# Nanobody changes against a DUF2147 domain-containing protein

The target is a DUF2147 domain-containing protein from Alphaproteobacteria.

Target sequence: MKRLFLIAAATFGFGTAALADPVLGLWRSEPGETGGYVHVRIAGCGGKVCGTITEVKGNSNTSIVGRQIIWDMQARGNGQYRGGKIWAPDQDKTYNSKMTMNGNSLKVEGCVTVFCRGQTWTRIN

Starting nanobody, numbered sequentially like the target: DVQLQESGGGLVQAGGSLRLSCAASGSSLDLLTVGWWRQAPGKEREFVARIYPDGSIQLADSVKGRFTISIDSAENTLALQMNRLKPEDTAVYYCFAKLLRVYWGQGTQVTVSS

Here is the predicted structure of the unmutated complex.
Amino acid sequence: MKRLFLIAAATFGFGTAALADPVLGLWRSEPGETGGYVHVRIAGCGGKVCGTITEVKGNSNTSIVGRQIIWDMQARGNGQYRGGKIWAPDQDKTYNSKMTMNGNSLKVEGCVTVFCRGQTWTRIN
Amino acid sequence: DVQLQESGGGLVQAGGSLRLSCAASGSSLDLLTVGWWRQAPGKEREFVARIYPDGSIQLADSVKGRFTISIDSAENTLALQMNRLKPEDTAVYYCFAKLLRVYWGQGTQVTVSS
Repeated sequence: MKRLFLIAAATFGFGTAALADPVLGLWRSEPGETGGYVHVRIAGCGGKVCGTITEVKGNSNTSIVGRQIIWDMQARGNGQYRGGKIWAPDQDKTYNSKMTMNGNSLKVEGCVTVFCRGQTWTRIN
Repeated sequence: DVQLQESGGGLVQAGGSLRLSCAASGSSLDLLTVGWWRQAPGKEREFVARIYPDGSIQLADSVKGRFTISIDSAENTLALQMNRLKPEDTAVYYCFAKLLRVYWGQGTQVTVSS
């Protein structure tokens, strides 16, 4: 007796290993009001992109090391990141945020309504 | 991108008043955190006052009750009204504006004689 079982083993494995988002890594901010600046580790967080302060330079407030400075960023492709938040440590204010990456430069913007201005962070790695 | 120009500094006797002005171009000041820092000879810069985009104001303790900070939206200028001036208020006063990046004016000298 021939039993033909067509098992379509459609286990195309889950796609190619996801490429690490190029925005991940260590970045240096511009100086703030005091002249101090921070290093920020950008990493994945719950399907979004977040950033944590790893070091404070030229400044008195090292208590902020380990605090999240960027969160809820959503990658939109083509070096665009939208829908996030940024905490400005020297103002102690949180803004809506978006980012645009071009190679080793990351424009990081804070927004009030639709008006956005920002810094250019430089990749350290 | 954002350009700032201070004016209104000068020499004044103790107990007098001055009004500093900071004219801005390249952005509406209403959308930025704006304010003043000062630097006396041989001293580090000292925070004076700021206004946040939500309109909240912060003043240094040393100037509370004497200084008032405001924005004239029609002229896109920031002002610092300084009353009951003291010799320790002598400094170069710097206007700033920021939304993450900080923009600075070139400074205006205030000298309070005793």

Every structure here, and every gain or loss in binding, is a computed estimate rather than a measurement.

## L99→F

What happens when this CDR3 leucine of the starting design becomes aromatic?

Result: The change is predicted to strengthen binding, and the mutant becomes the incumbent. F99 keeps leucine's contacts with target Y95, G110, V112 and R117 but loses F115 and C116. Binder L31 and L32 also leave target F115. A flat ring may fit this largely nonpolar patch better, though the contacts alone do not explain the gain.

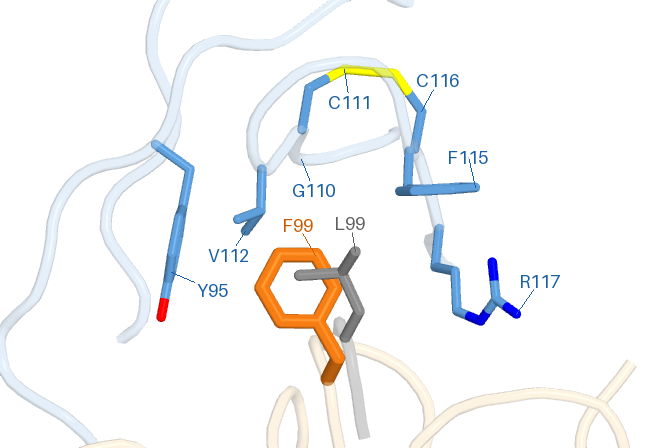
L99→F near target Y95, G110, V112 and R117, with the old side chain gray, the new one orange and target residues blue. These views use one predicted model apiece and draw its polar contacts as dashes; the text follows the consensus of the predictions, so the two can differ.

## Y52→R

How does a positive charge fare at this CDR2 position, near target D90?

Result: Binding is predicted to weaken, so the incumbent stays. Like tyrosine, arginine only grazes D90, and no salt bridge forms. Binder S27 and L31 gain contact with target F115, leaving the decline without a clear explanation.

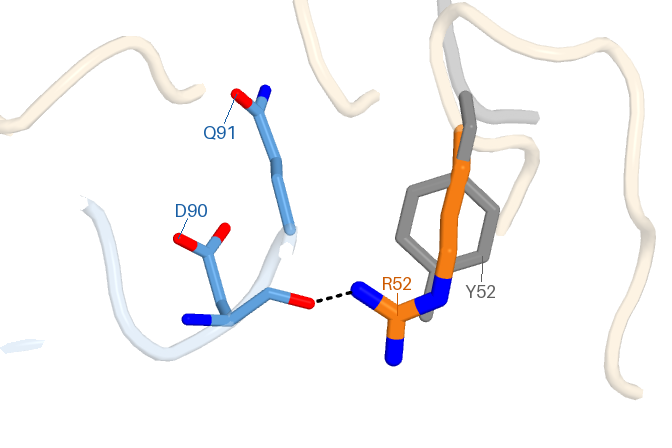
Y52→R beside target D90 and Q91.

## P53→M and F99→Y

What follows from a CDR2 methionine together with a hydroxyl on the CDR3 ring?

Result: The pair is predicted to weaken binding greatly and is discarded. Binder P53 only brushes target Q91, whereas M53 reaches Y95. Binder Y99 keeps the ring's contacts and hydrogen-bonds to the target backbone at G110, C111 and V112. Burying a hydroxyl or losing proline's rigidity could be costly, but neither change is tested alone.

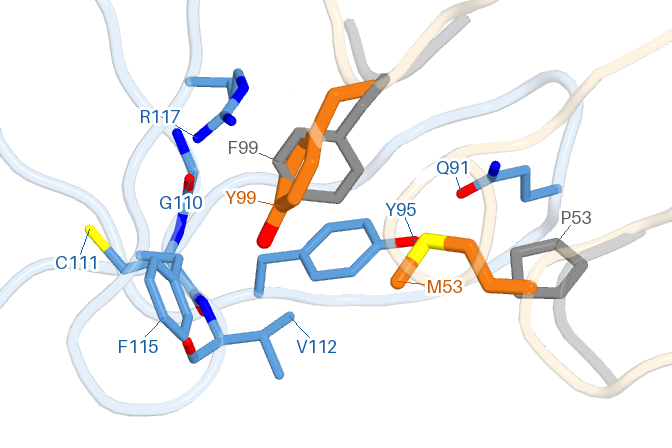
P53→M and F99→Y with target Q91, Y95, G110, C111 and V112.

## F96→E

What does glutamate do in place of this CDR3 ring?

Result: A large loss of binding is predicted, and the incumbent stands. Binder F96 rests against target E33, while the mutant cannot be placed reliably on the target. Removing the ring and setting one acid beside another could both contribute.

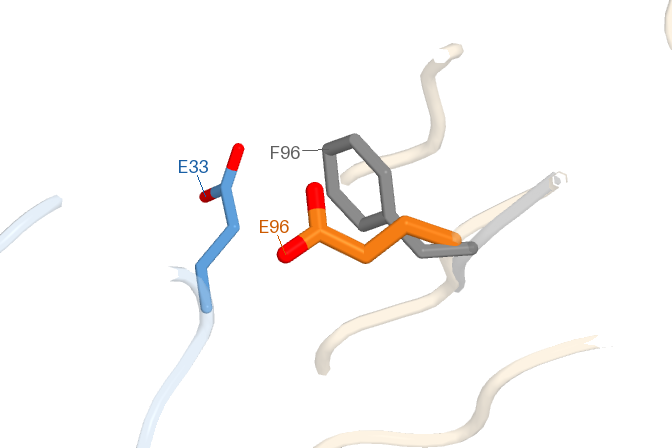
F96→E near target E33, with the mutant overlaid on the incumbent's pose.

## Y52→R and V102→I

How does the CDR2 arginine fare alongside a larger CDR3 side chain?

Result: This mutant is predicted to weaken binding sharply and is set aside. Binder R52 again only skims target D90. I102 adds target E33 to valine's contact with G32, while binder L100 trades target E109 and G118 for A88 and G110. The drop exceeds that of Y52→R alone, suggesting that isoleucine adds a cost in this combination.

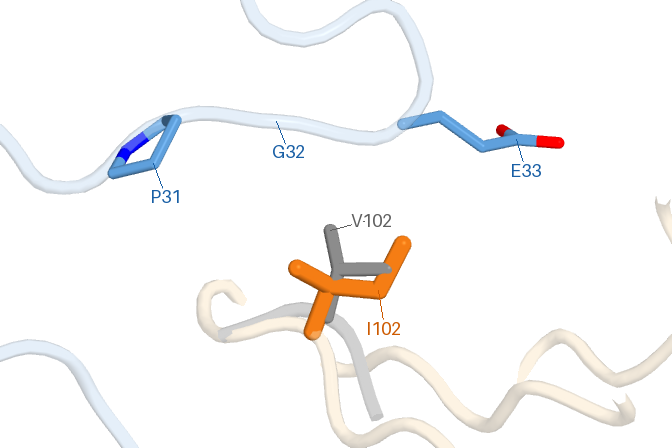
V102→I beside target P31, G32 and E33.

## L32→F

What is the effect of an aromatic ring at this CDR1 position?

Result: It is predicted to strengthen binding, making this mutant, which also carries F99, the incumbent. Binder L32 has no consistent partner, but F32 meets target F115. Binder L31 and F99 also regain F115, and L31 reaches target V112. The ring probably helps close a hydrophobic cluster there.

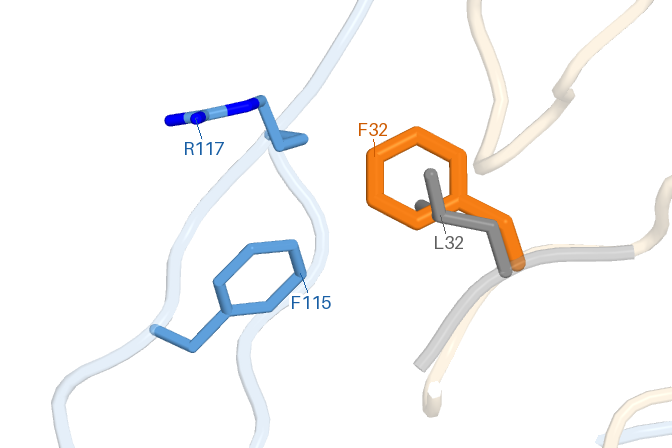
L32→F near target F115 and R117.

## F99→M

How does a flexible nonpolar chain compare with the CDR3 ring?

Result: Methionine is predicted to weaken binding considerably, so F99 stays. M99 retains target Y95, F115 and R117 but exchanges G110 for C111 and V112. Binder L31 loses target V112, and binder R101 no longer lies against target E30. The rigid ring may hold its neighbours in place better.

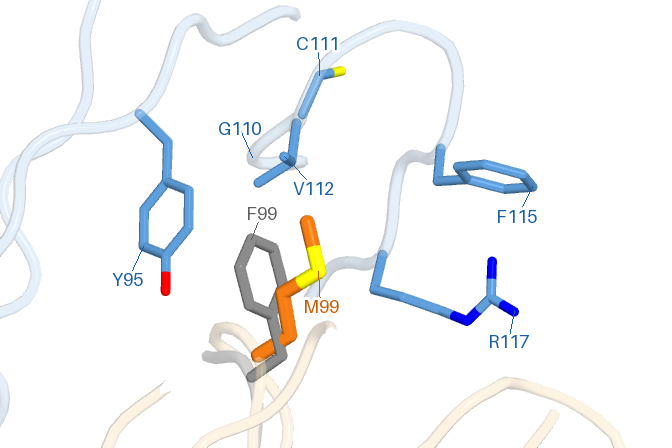
F99→M among target Y95, G110, C111, V112, F115 and R117.

## L100→M

What happens when this CDR3 leucine becomes unbranched?

Result: Predicted binding weakens, and the incumbent holds. Binder L100 nestles against target I86, A88, E109 and G118 and makes a backbone hydrogen bond to Q119. Methionine keeps that bond but swaps A88 and E109 for Y95, G110 and R117. Leucine's shape seems to suit the site better.

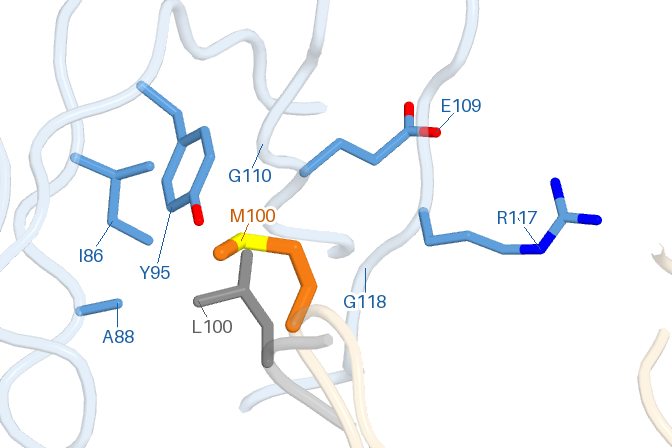
L100→M with target I86, A88, Y95, E109, G110, R117 and G118.

## R101→Q

What does a neutral amide do in place of this CDR3 arginine?

Result: The change is predicted to weaken binding substantially and is dropped. Binder R101 lies along target E30 and Q119 and forms a salt bridge with E30. Shorter, uncharged glutamine only brushes them, so the lost charge pair is a likely cause.

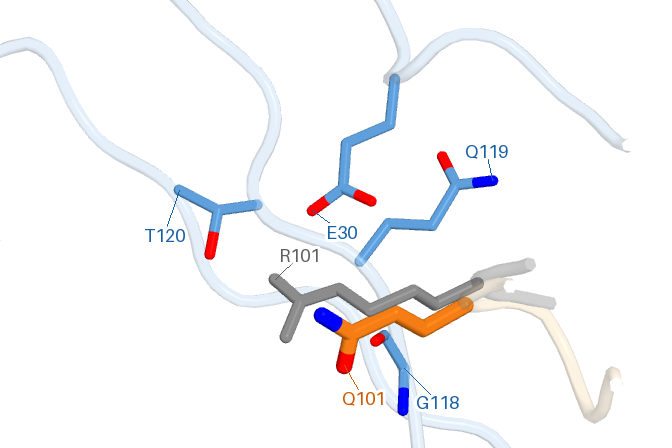
R101→Q near target E30, G118 and Q119.

## F99→W

How does a larger ring system fare at this CDR3 position?

Result: Tryptophan is predicted to weaken binding markedly, leaving the incumbent in place. W99 hydrogen-bonds to the target G110 backbone and reaches V112 and C116, but loses Y95. Binder F32 shifts from target F115 to R117, and binder L31 leaves target V112. The extra bulk may disrupt the cluster.

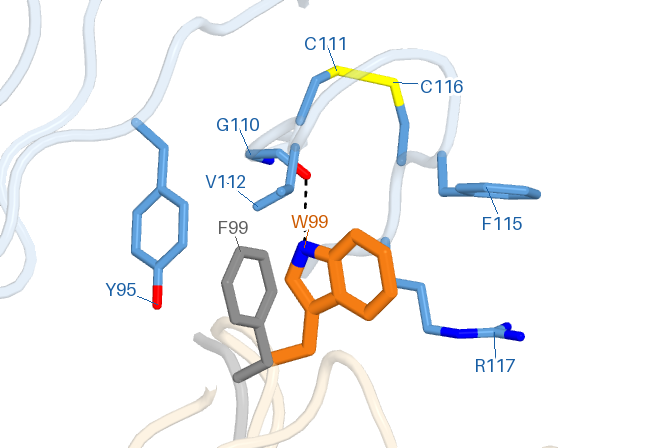
F99→W among target Y95, G110, V112, F115, C116 and R117.

## T33→I and V34→T

What follows when adjacent CDR1 positions exchange polar and nonpolar character?

Result: Together the changes are predicted to strengthen binding, and this mutant becomes the incumbent. Binder I33 replaces threonine's hydrogen bond to target Q91 with nonpolar contact. Binder position 34 has no lasting contact with the target before or after. An exposed hydrogen bond may be worth little against water, but the gain cannot be assigned to either change.

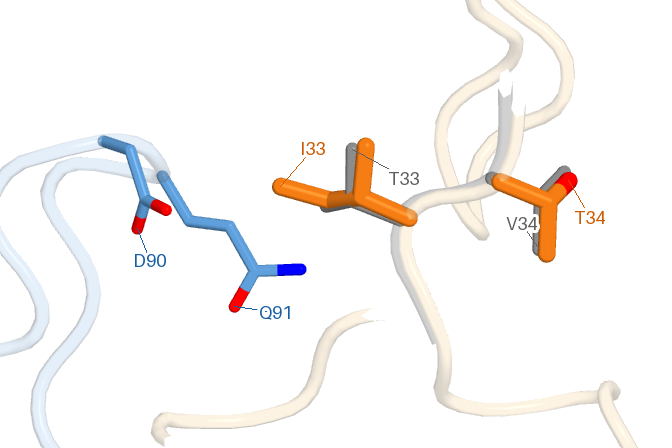
T33→I and V34→T near target D90 and Q91.

## F32→L and F96→W

How does restoring the CDR1 leucine combine with enlarging the CDR3 ring?

Result: Much weaker binding is predicted, and neither change is kept. Binder position 32 loses target F115, undoing an earlier gain. W96 still meets target E33, but binder framework residue W37 loses its hydrogen bond to that glutamate. Tryptophan's own share is unresolved.

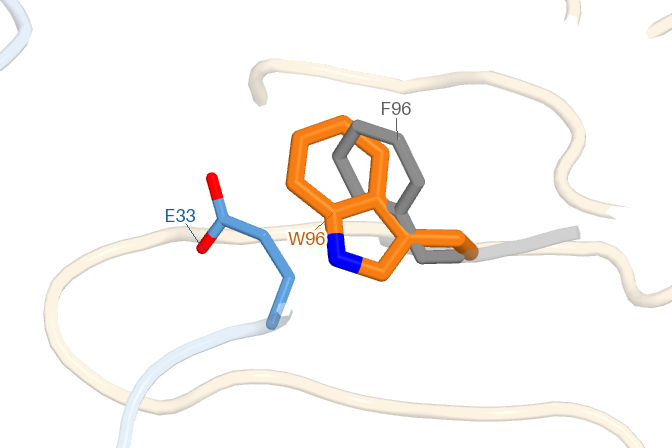
F96→W beside target E33.

## F96→G

What happens with no side chain at this CDR3 position?

Result: Glycine is predicted to weaken binding severely, so the incumbent remains. Binder F96 flanks target E33, but without it the model finds no dependable arrangement. Since glycine adds no charge, repulsion need not be the whole story for F96→E. The ring itself probably supports the interface or the loop.

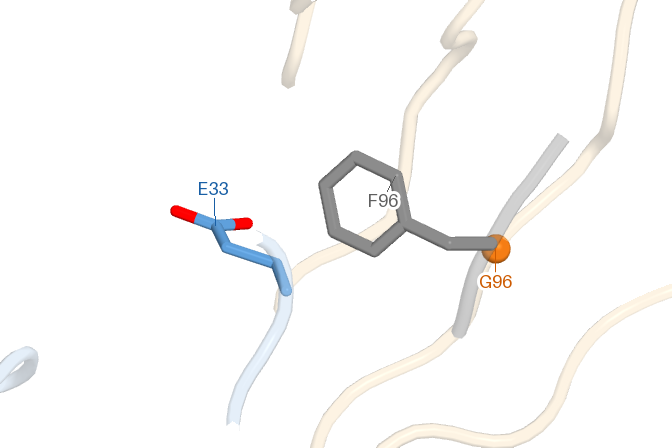
F96→G near target E33.

## F99→S

What does a small polar residue do at this CDR3 position?

Result: Serine is predicted to weaken binding greatly and is not adopted. It gains a backbone hydrogen bond with target Q91 and keeps R117, but loses Y95, G110 and F115. Binder F32 leaves target F115, and binder G26 loses its backbone hydrogen bond to target R117. The patch appears underfilled.

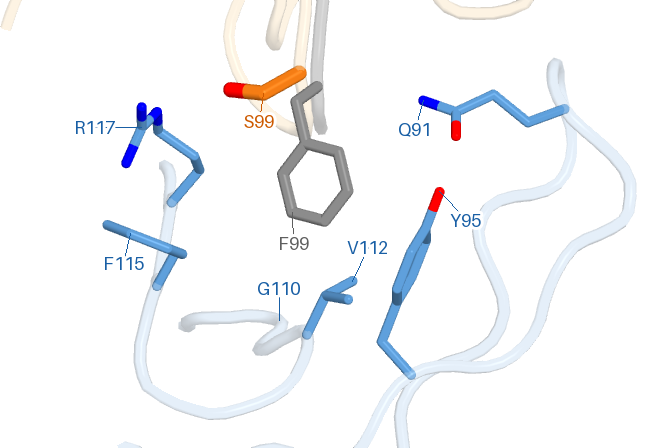
F99→S with target Q91, Y95, G110, F115 and R117.

## L100→T

How does a shorter, polar branched residue compare with this CDR3 leucine?

Result: Predicted binding falls steeply, and L100 stays. The mutant's placement is too uncertain to describe its contacts. Threonine plausibly lacks the nonpolar reach that leucine offers target I86 and A88.

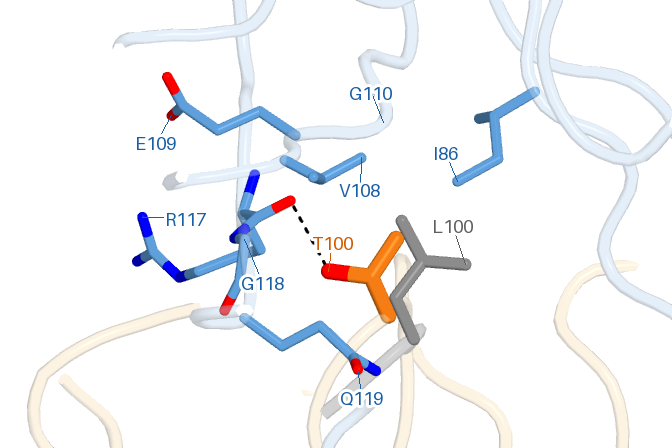
L100→T near target I86, E109, G118 and Q119.

## F99→L

What does the original CDR3 leucine do now that CDR1 has changed?

Result: The reversal is predicted to weaken binding considerably, so the incumbent is unchanged. L99 keeps target Y95, F115 and R117 but loses G110, while binder L100 loses target A88. These modest shifts only partly explain the drop, but phenylalanine is favored in both backgrounds.

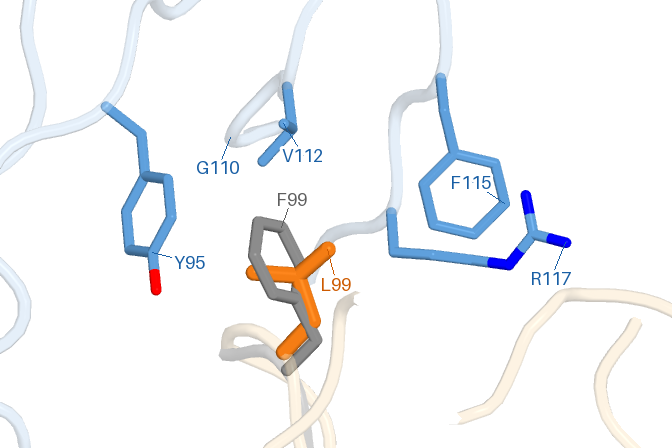
F99→L among target Y95, G110, F115 and R117.

## F99→T

How does a small, branched, hydroxyl-bearing residue fare here in CDR3?

Result: Threonine is predicted to weaken binding sharply, and the incumbent is retained. Like serine, it keeps target R117 and makes a backbone hydrogen bond with Q91 while losing Y95, G110 and F115. Binder G26 and F32 again lose their partners, suggesting that the ring also helps position CDR1.

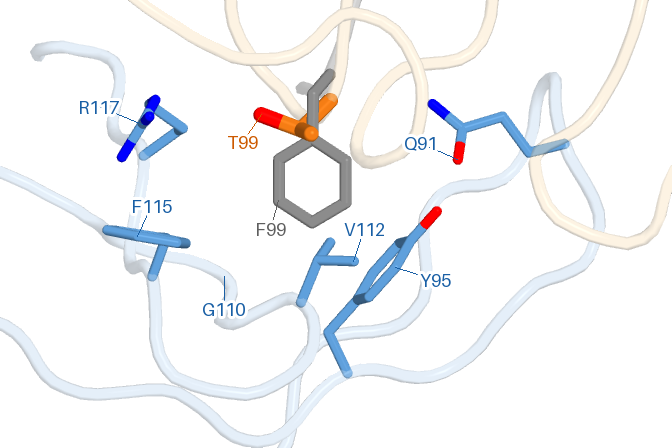
F99→T with target Q91, Y95, G110, F115 and R117.

## What the predictions favor

The best design carries L32→F, T33→I, V34→T and L99→F. It has a confidently modelled interface and is predicted to bind much more strongly than the starting nanobody.

Final sequence: DVQLQESGGGLVQAGGSLRLSCAASGSSLDLFITGWWRQAPGKEREFVARIYPDGSIQLADSVKGRFTISIDSAENTLALQMNRLKPEDTAVYYCFAKFLRVYWGQGTQVTVSS

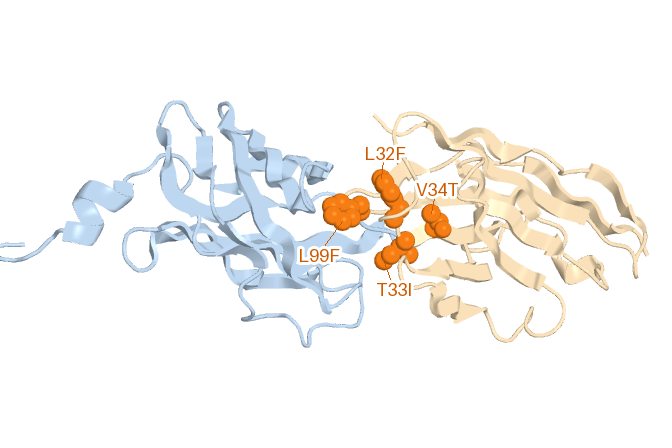
The final complex, with the target pale blue, the binder pale orange and the changed side chains as orange spheres.

The predictions favor a hydrophobic core in the binder's CDR3: phenylalanine at 99 against target Y95, G110, F115 and R117, and leucine at 100 against I86 and A88. In CDR1, they favor F32 joining L31 at target F115, and I33 beside target Q91 when paired with binder T34.

Around this core, the target's acids meet positive partners. Binder R101 pairs with E30, K98 with D90 and R50 with E33, although only R101 is tested by substitution. Target E33 is also surrounded by binder F96, W37 and W104.

The changes to avoid are smaller, more flexible or bulkier replacements for binder F99, methionine or threonine at 100, glutamate or glycine at 96, glutamine at 101 and arginine at 52. Added contacts or hydrogen bonds do not by themselves improve predicted binding, and side-chain fit appears to matter more.